The target was a DUF6894 domain-containing protein from Microvirga.

Target sequence: MSSRYYFNLTDGNQIICDDEGLQLADINTAVGYATKAIEELRAEAPSPSEEWLGWRMEITNGTGEVVWVIPLEPWPLRACSLH

Starting binder sequence: PREIEREIERLKRMPPSESSLLRYFSLALAVSWMAYRIRRRAGGRPPPEAAEALRMLGEFREELKRLIREVERELARRARAAAQ

Predicted starting complex, target first:
Amino acid sequence: MSSRYYFNLTDGNQIICDDEGLQLADINTAVGYATKAIEELRAEAPSPSEEWLGWRMEITNGTGEVVWVIPLEPWPLRACSLH
Amino acid sequence: PREIEREIERLKRMPPSESSLLRYFSLALAVSWMAYRIRRRAGGRPPPEAAEALRMLGEFREELKRLIREVERELARRARAAAQ
């Protein structure tokens, strides 16, 4: 019933491959894990950083198919800072 | 990276669970991102201090992968035992 999911980071040019993955019950569980890990990563950078620009996590299944995408950048960097 | 080493040692004391799996995964992601940032700032050949940090982060990533596999094996063992 579970599947192996891989959590790669990419900006379209560079890729940080997850060669280990996690055995998880379903895609919803995998998205939950990824979301929590990204939130913690963001918390270590208390202000927006251009290092995040264009980066996202791509979650793949065991065949390499991308089944979900989560942006690393939670805010627009320039034009839409509307606080 | 020394704070990461201490965190790994603390995480090793966690009982195997979905919670510990999440913690190992979260730290592995942070280690990978940190290594990328160091390489990006170095541009080409990292200076000796950056090179040493990258080496340590690589070792931490491998240790976290081992911890993940160990917890996954234990969780699988529990699932089999519960089915019997």

All structures and binding effects described here came from computation, with none measured.

## Round 1: Positions 25 and 41

Introducing F25->Y/R41->K gave much looser predicted binding. On the binder's second helix, F25 had nestled among target F7, L22, Y33 and A37. Tyrosine hydrogen-bonded to target D18 but left Y33 and A37, suggesting that its hydroxyl suited this hydrophobic site poorly. The shorter K41 also lost arginine's salt bridge to target E51, so either edit could have been costly.

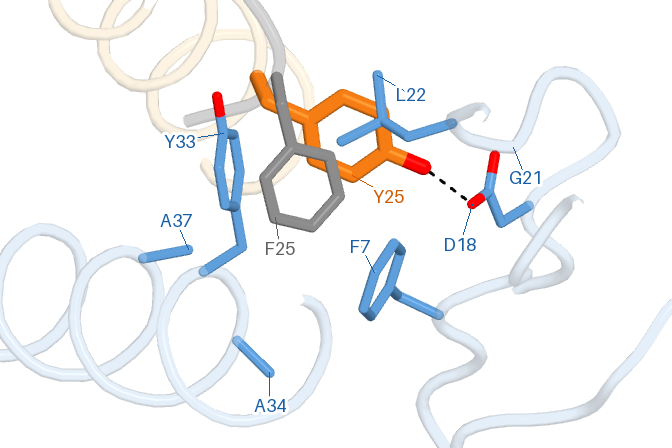
F25->Y near target F7, D18, L22, Y33 and A37, with the old side chain gray, the new one orange and target residues blue. In every panel, a dashed line is a polar contact in that particular model; the discussion ignores those that don't recur across predictions.

## Round 2: Positions 37 and 69

With R37->M/R69->L, predicted binding deteriorated relative to the starting design. Binder R37 had paired with target E51, and R69, on the third helix, with target loop residue E20. Both replacements still touched these glutamates, but neutral side chains could not form the salt bridges.

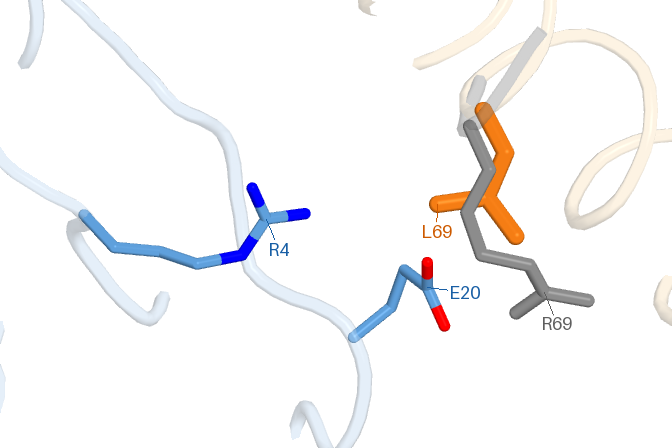
R69->L beside target R4 and E20.

## Round 3: Positions 18 and 33

For the binder carrying E18->R/W33->F, modelled association was strongly disfavored. Binder W33 had spanned target I16, L41, E51, W55 and L72. The variant docked differently, with F33 against target F7 and L22, and binder position 18 lost its backbone hydrogen bond to target Y33. The smaller ring may have failed to anchor the original pose, though the charge reversal could also have contributed.

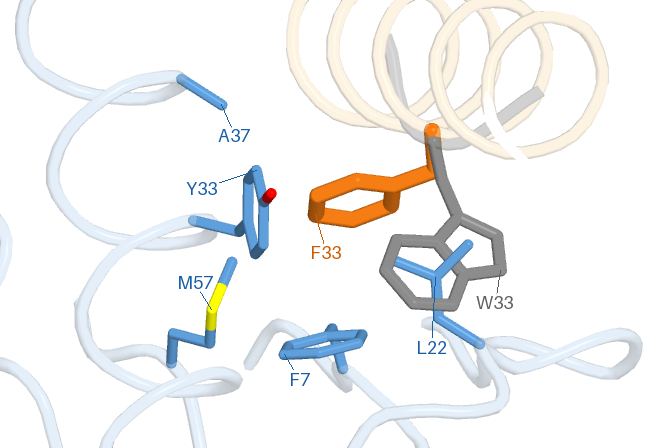
W33->F near target F7, L22, Y33, A37 and M57, with the old binder laid onto the new pose.

## Round 4: Positions 18 and 29

E18->S/L29->D made the design a far poorer binder in the prediction. No reliable docking emerged. Binder L29 had rested on target L9, A37 and M57, and burying a carboxylate among such nonpolar groups would be expensive, making D29 the likelier cause.

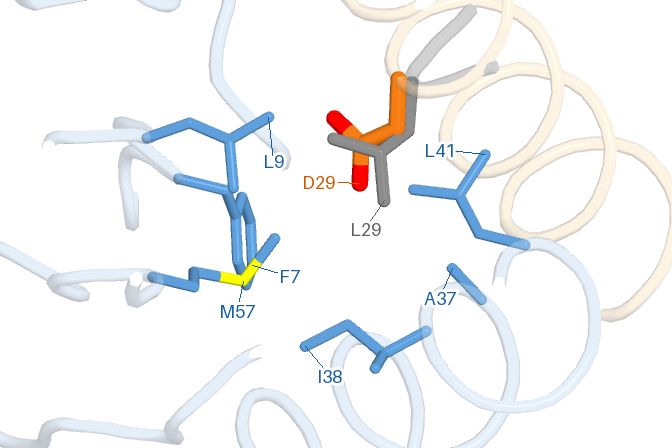
L29->D laid onto the earlier pose, near target L9, A37, L41 and M57.

## Round 5: Positions 65 and 72

When K65->H/E72->R was introduced, computed binding loosened sharply. Both positions lay on the binder's third helix. H65 gave up lysine's salt bridge to target D19, while R72 replaced a salt bridge to target R4 with two neighboring positive charges. Its surviving hydrogen bond to the target Q23 backbone apparently could not compensate.

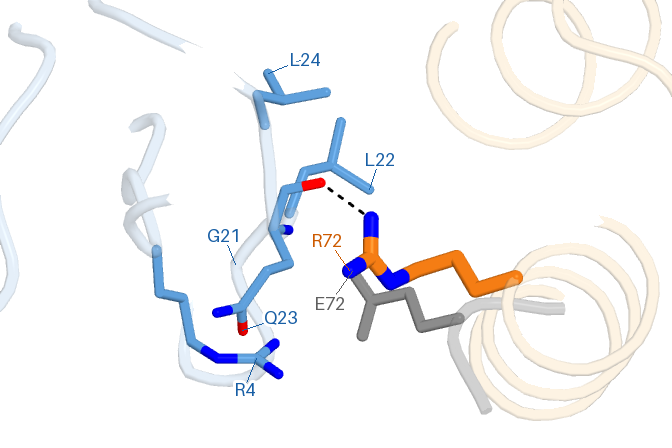
E72->R beside target R4, L22 and Q23.

## Round 6: Positions 33 and 40

Predicted binding deteriorated greatly with W33->E/R40->F. Binder E33 touched target L41 and hydrogen-bonded to W52, but lost tryptophan's contacts with I16, E51, W55 and L72. Binder F40 no longer held target E51. As in round 3, removing the broad indole ring was a plausible cause, although it was not tested alone.

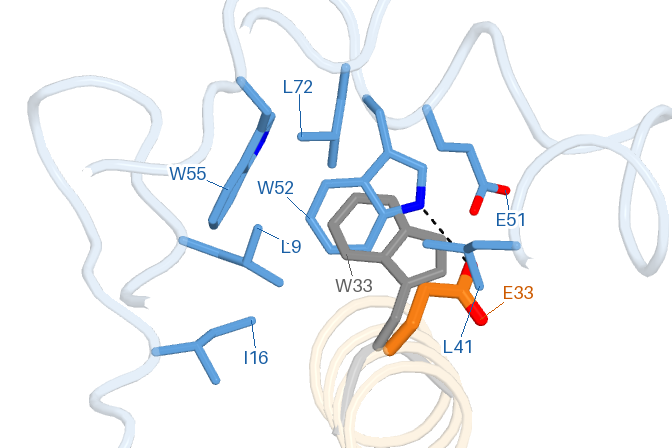
W33->E among target I16, L41, E51, W52, W55 and L72.

## Round 7: Positions 37 and 68

The association predicted for R37->M/I68->F was much less favorable. Binder M37 again lacked the salt bridge to target E51. On the third helix, F68 added target E20 to isoleucine's contact with L22, yet binder E18, L21 and F25 all lost target Y33. The bulkier ring may have nudged the neighboring helix out of place.

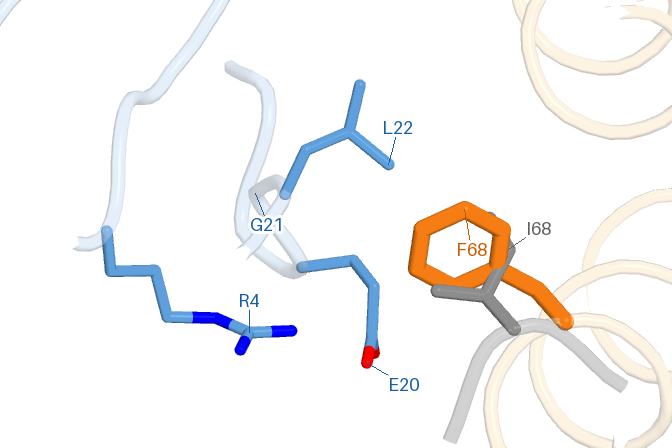
I68->F beside target E20 and L22.

## Round 8: Positions 30 and 37

A30->N/R37->M yielded an equivalent predicted binder, and the starting design was retained. Binder N30 leaned on target L41, which alanine had only grazed, while M37 touched target E51 without charge pairing. Unless N30 masked a loss, that salt bridge was dispensable, pointing to R69->L and I68->F as the liabilities in rounds 2 and 7.

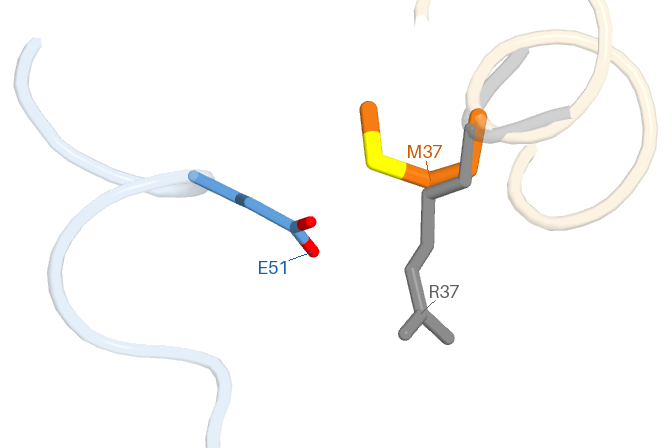
R37->M beside target E51.

## Round 9: Positions 30 and 35

Introducing A30->M/A35->S left predicted binding steady, and neither edit was kept. The longer binder M30 reached target L41 and E44, whereas position 35 had no lasting target contact before or after. Extra contact at position 30 thus brought no evident benefit here.

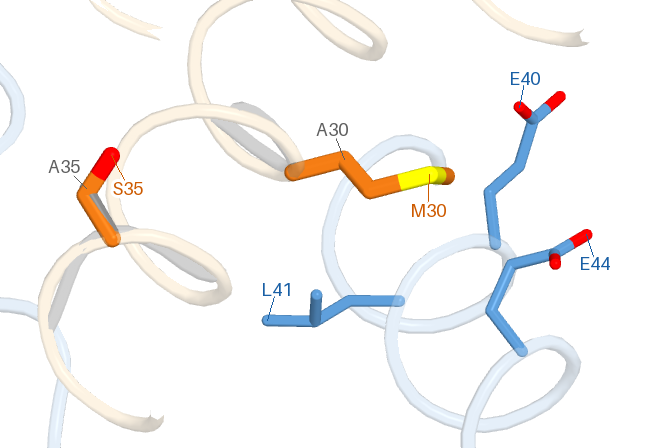
A30->M/A35->S with target E40, L41 and E44.

## Round 10: Positions 25 and 72

With F25->M/E72->D, modelled binding deteriorated markedly. Binder M25 retained all of phenylalanine's partners, though a flexible chain may have filled the site less well than a ring. The shorter D72 kept the salt bridge to target R4 but lost the hydrogen bond to the Q23 backbone. Binder K65 and I68 also lost packing against target E20 and L22, respectively, suggesting that fit mattered alongside charge.

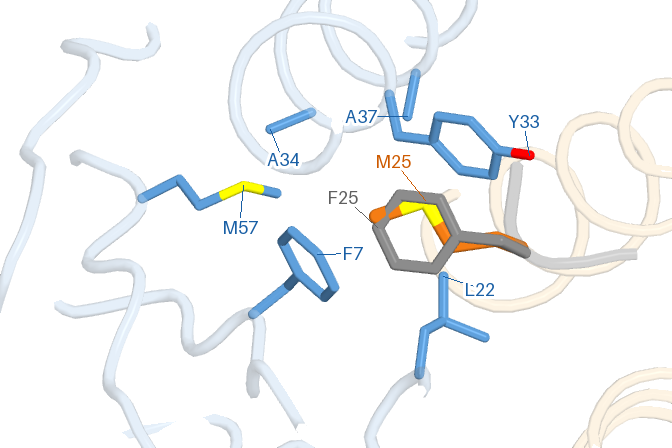
F25->M among target F7, L22, Y33 and A37.

## Round 11: Positions 29 and 36

For L29->I/Y36->I, predicted association was on par with the starting design, which stayed in place. Binder I29 kept target A37 and M57 and exchanged L9 for L41. Further along the second helix, I36 preserved tyrosine's contacts with target I16 and W55 and picked up L9. Together, the two isoleucines covered much the same hydrophobic surface.

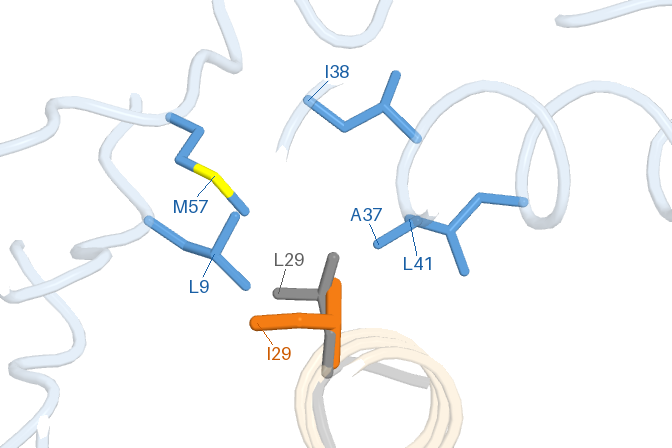
L29->I among target L9, A37, L41 and M57.

## Round 12: Positions 36 and 76

Y36->H/A76->R gave a comparable binder by computation and was not adopted. Like tyrosine, binder H36 lay against target I16 and W55, so a smaller ring seemed sufficient. Position 76, on the binder's third helix, made no persistent target contact as either residue.

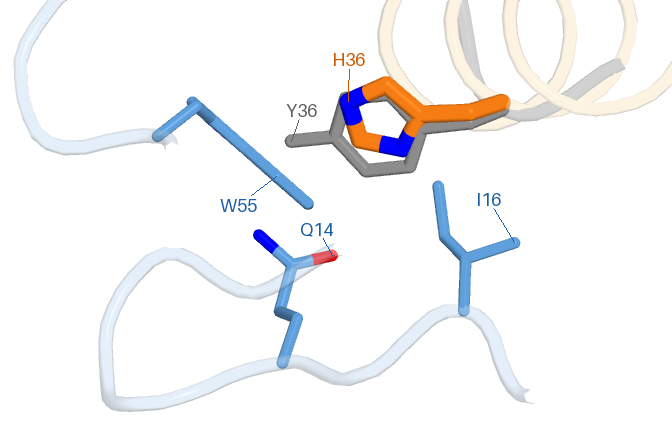
Y36->H beside target Q14, I16 and W55.

## Round 13: Positions 36 and 61

Introducing Y36->H/R61->Y produced tighter predicted binding, and this became the best design so far. Binder H36 again rested on target I16 and W55. On the third helix, Y61 replaced arginine's salt bridge to target D19 with a hydrogen bond. Since H36 had brought no evident gain in round 12, Y61 was the likelier source. With binder K65 already pairing with D19, a neutral donor may have sufficed, though the contacts did not explain its advantage.

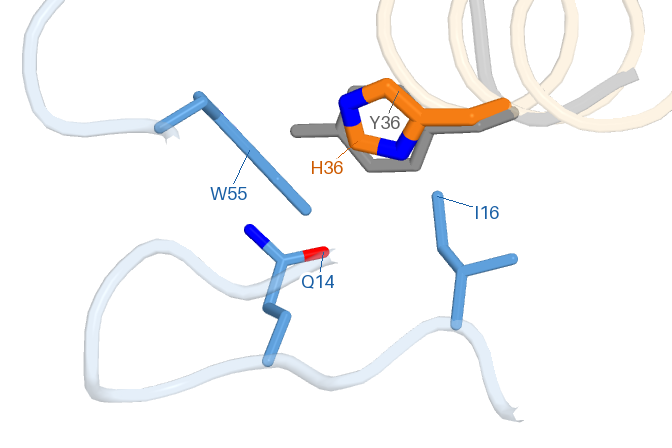
Y36->H with target Q14, I16 and W55.

## Round 14: Positions 29 and 72

Relative to the new best design so far, predicted binding deteriorated severely with L29->K/E72->Y. The complex could not be modelled with confidence. Lysine put a charge where binder L29 had met target L9, A37, L41 and M57, and tyrosine removed the acid that had paired with target R4. Either could have undone the docking.

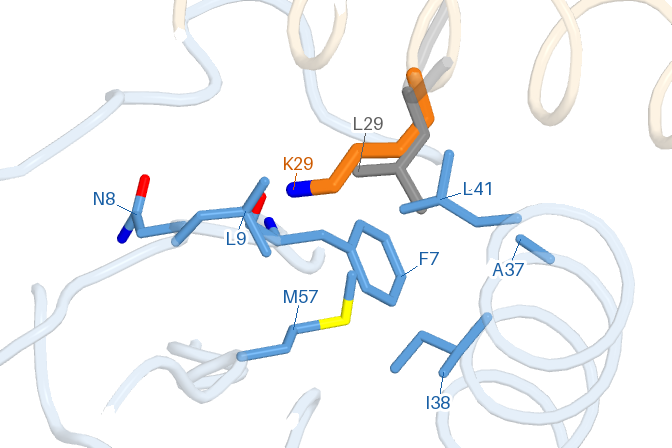
L29->K laid onto the earlier pose, near target L9, A37, L41 and M57.

## Round 15: Positions 22 and 30

For the binder carrying L22->S/A30->Q, predicted association was favored over the best design so far, and both edits were carried forward. On the second helix, S22 kept leucine's contact with target Y33 but released K36, while Q30 settled against target L41. Binder S26, between them, gained a hydrogen bond to target E40. The pair may have seated the helix better, but neither edit could be credited alone, and reaching L41 had not sufficed in rounds 8 and 9.

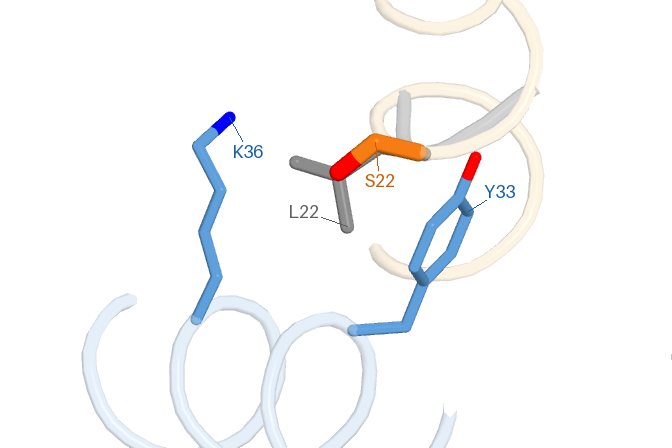
L22->S beside target Y33 and K36.

## Round 16: Positions 21 and 29

Relative to the round 15 design, L21->I/L29->T made a much poorer predicted binder. Binder I21 preserved the contacts with target L22 and Y33, but T29 kept only A37, losing L9, L41 and M57. The hydrogen bonds from binder S26 and Y61 also disappeared. Threonine was probably too small and polar for this site.

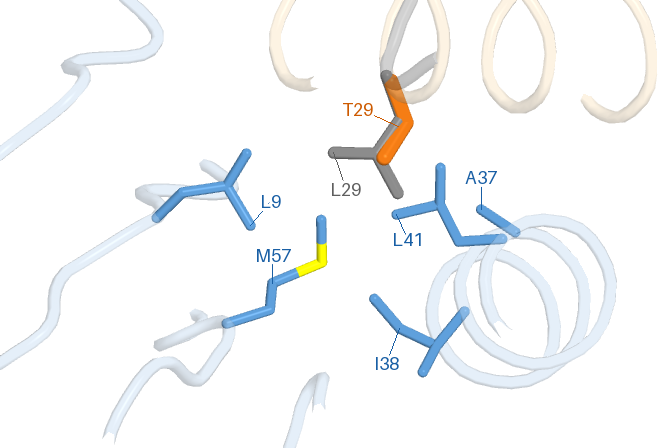
L29->T among target L9, A37, L41 and M57.

## Round 17: Positions 18 and 30

When E18->P/Q30->R was introduced, computed binding held steady, and the edits were set aside. Binder P18 kept the hydrogen bond to target Y33, which depended on the backbone. R30 stayed on target L41 and formed a salt bridge with E44, but binder R23 lost its own to target E40, perhaps cancelling the gain.

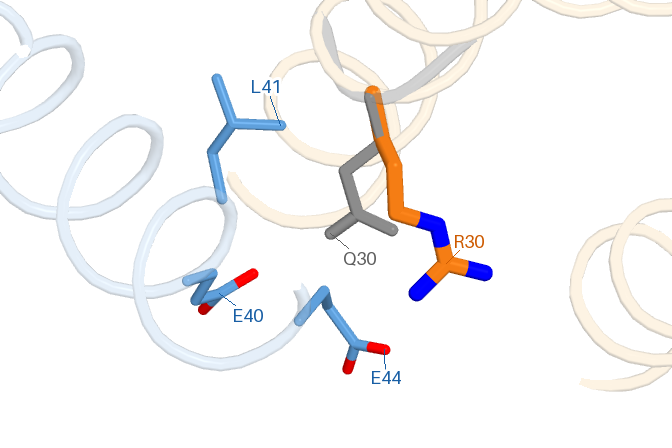
Q30->R beside target E40, L41 and E44.

## Round 18: Positions 7 and 18

With E7->R/E18->P, predicted binding persisted essentially unchanged, and nothing was carried forward. On the binder's first helix, R7 only brushed target E44, where glutamate had made no stable contact. P18 again held target Y33 through its backbone, and binder R23 again lost target E40. The tolerance of proline suggested that losing the E18 side chain had not driven the outcomes of rounds 3 and 4.

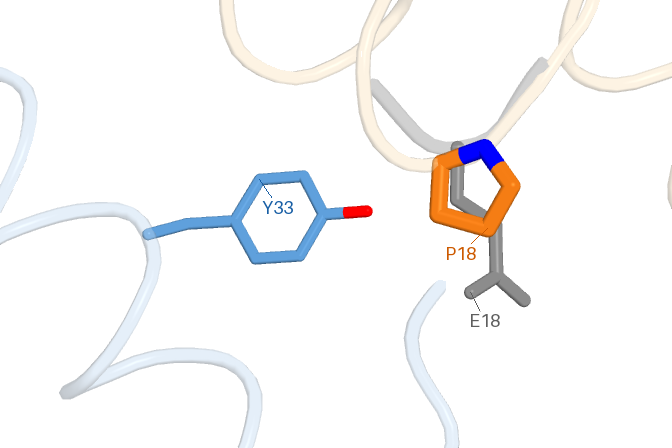
E18->P beside target Y33.

## Round 19: Positions 29 and 61

For L29->V/Y61->E, modelled association was disfavored relative to the best design so far. Binder V29 kept target A37, L41 and M57 but fell short of L9. E61 lost the hydrogen bond to target D19 and brought a negative charge toward an acidic loop. Both changes plausibly contributed.

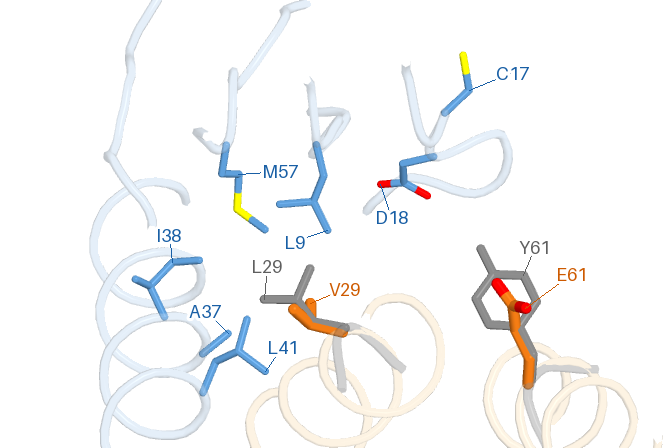
L29->V/Y61->E with target L9, D18, A37, L41 and M57.

## The resulting design

The best design overall came from round 15 and carried L22->S/A30->Q/Y36->H/R61->Y. Its interface was modelled with confidence, and it was predicted to bind far better than the starting design.

Final binder sequence: PREIEREIERLKRMPPSESSLSRYFSLALQVSWMAHRIRRRAGGRPPPEAAEALRMLGEFYEELKRLIREVERELARRARAAAQ

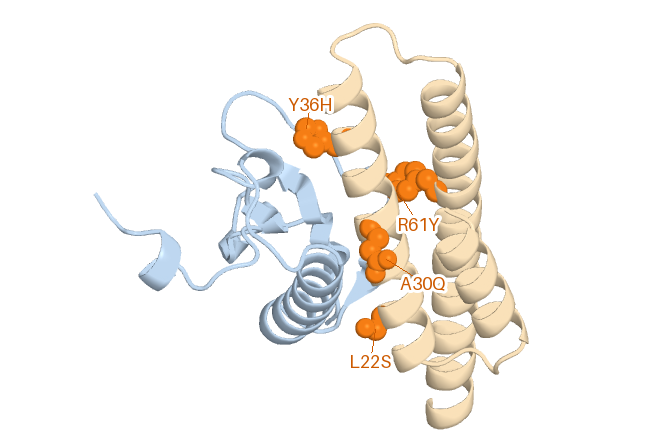
The final complex, with the target pale blue, the binder pale orange and side chains differing from the start as orange spheres.

## What the target favored

The predictions favored a hydrophobic stripe along the binder's second helix: F25 against target F7, L22, Y33 and A37; leucine or possibly isoleucine at 29 against A37, L41 and M57; and W33 against L41, E51, W55 and L72. Binder position 36 accepted several side chains able to cover target I16 and W55. The pair S22 and Q30 was favored, while positions 18 and 30 tolerated varied chemistry.

On the third helix, the predictions favored binder Y61 as a hydrogen-bond partner for target D19, positive K65 and R69 facing D19 and E20, and E72 reaching both R4 and the Q23 backbone. Binder arginines flanked target E51, although R37 appeared replaceable.

Because edits came in pairs, the liabilities remained inferences. The predictions argued against charged or small residues at binder position 29, replacing F25 or W33, added bulk at 68, an acid at 61, removing the positive charges at 41, 65 or 69, and shortening E72 or removing its negative charge.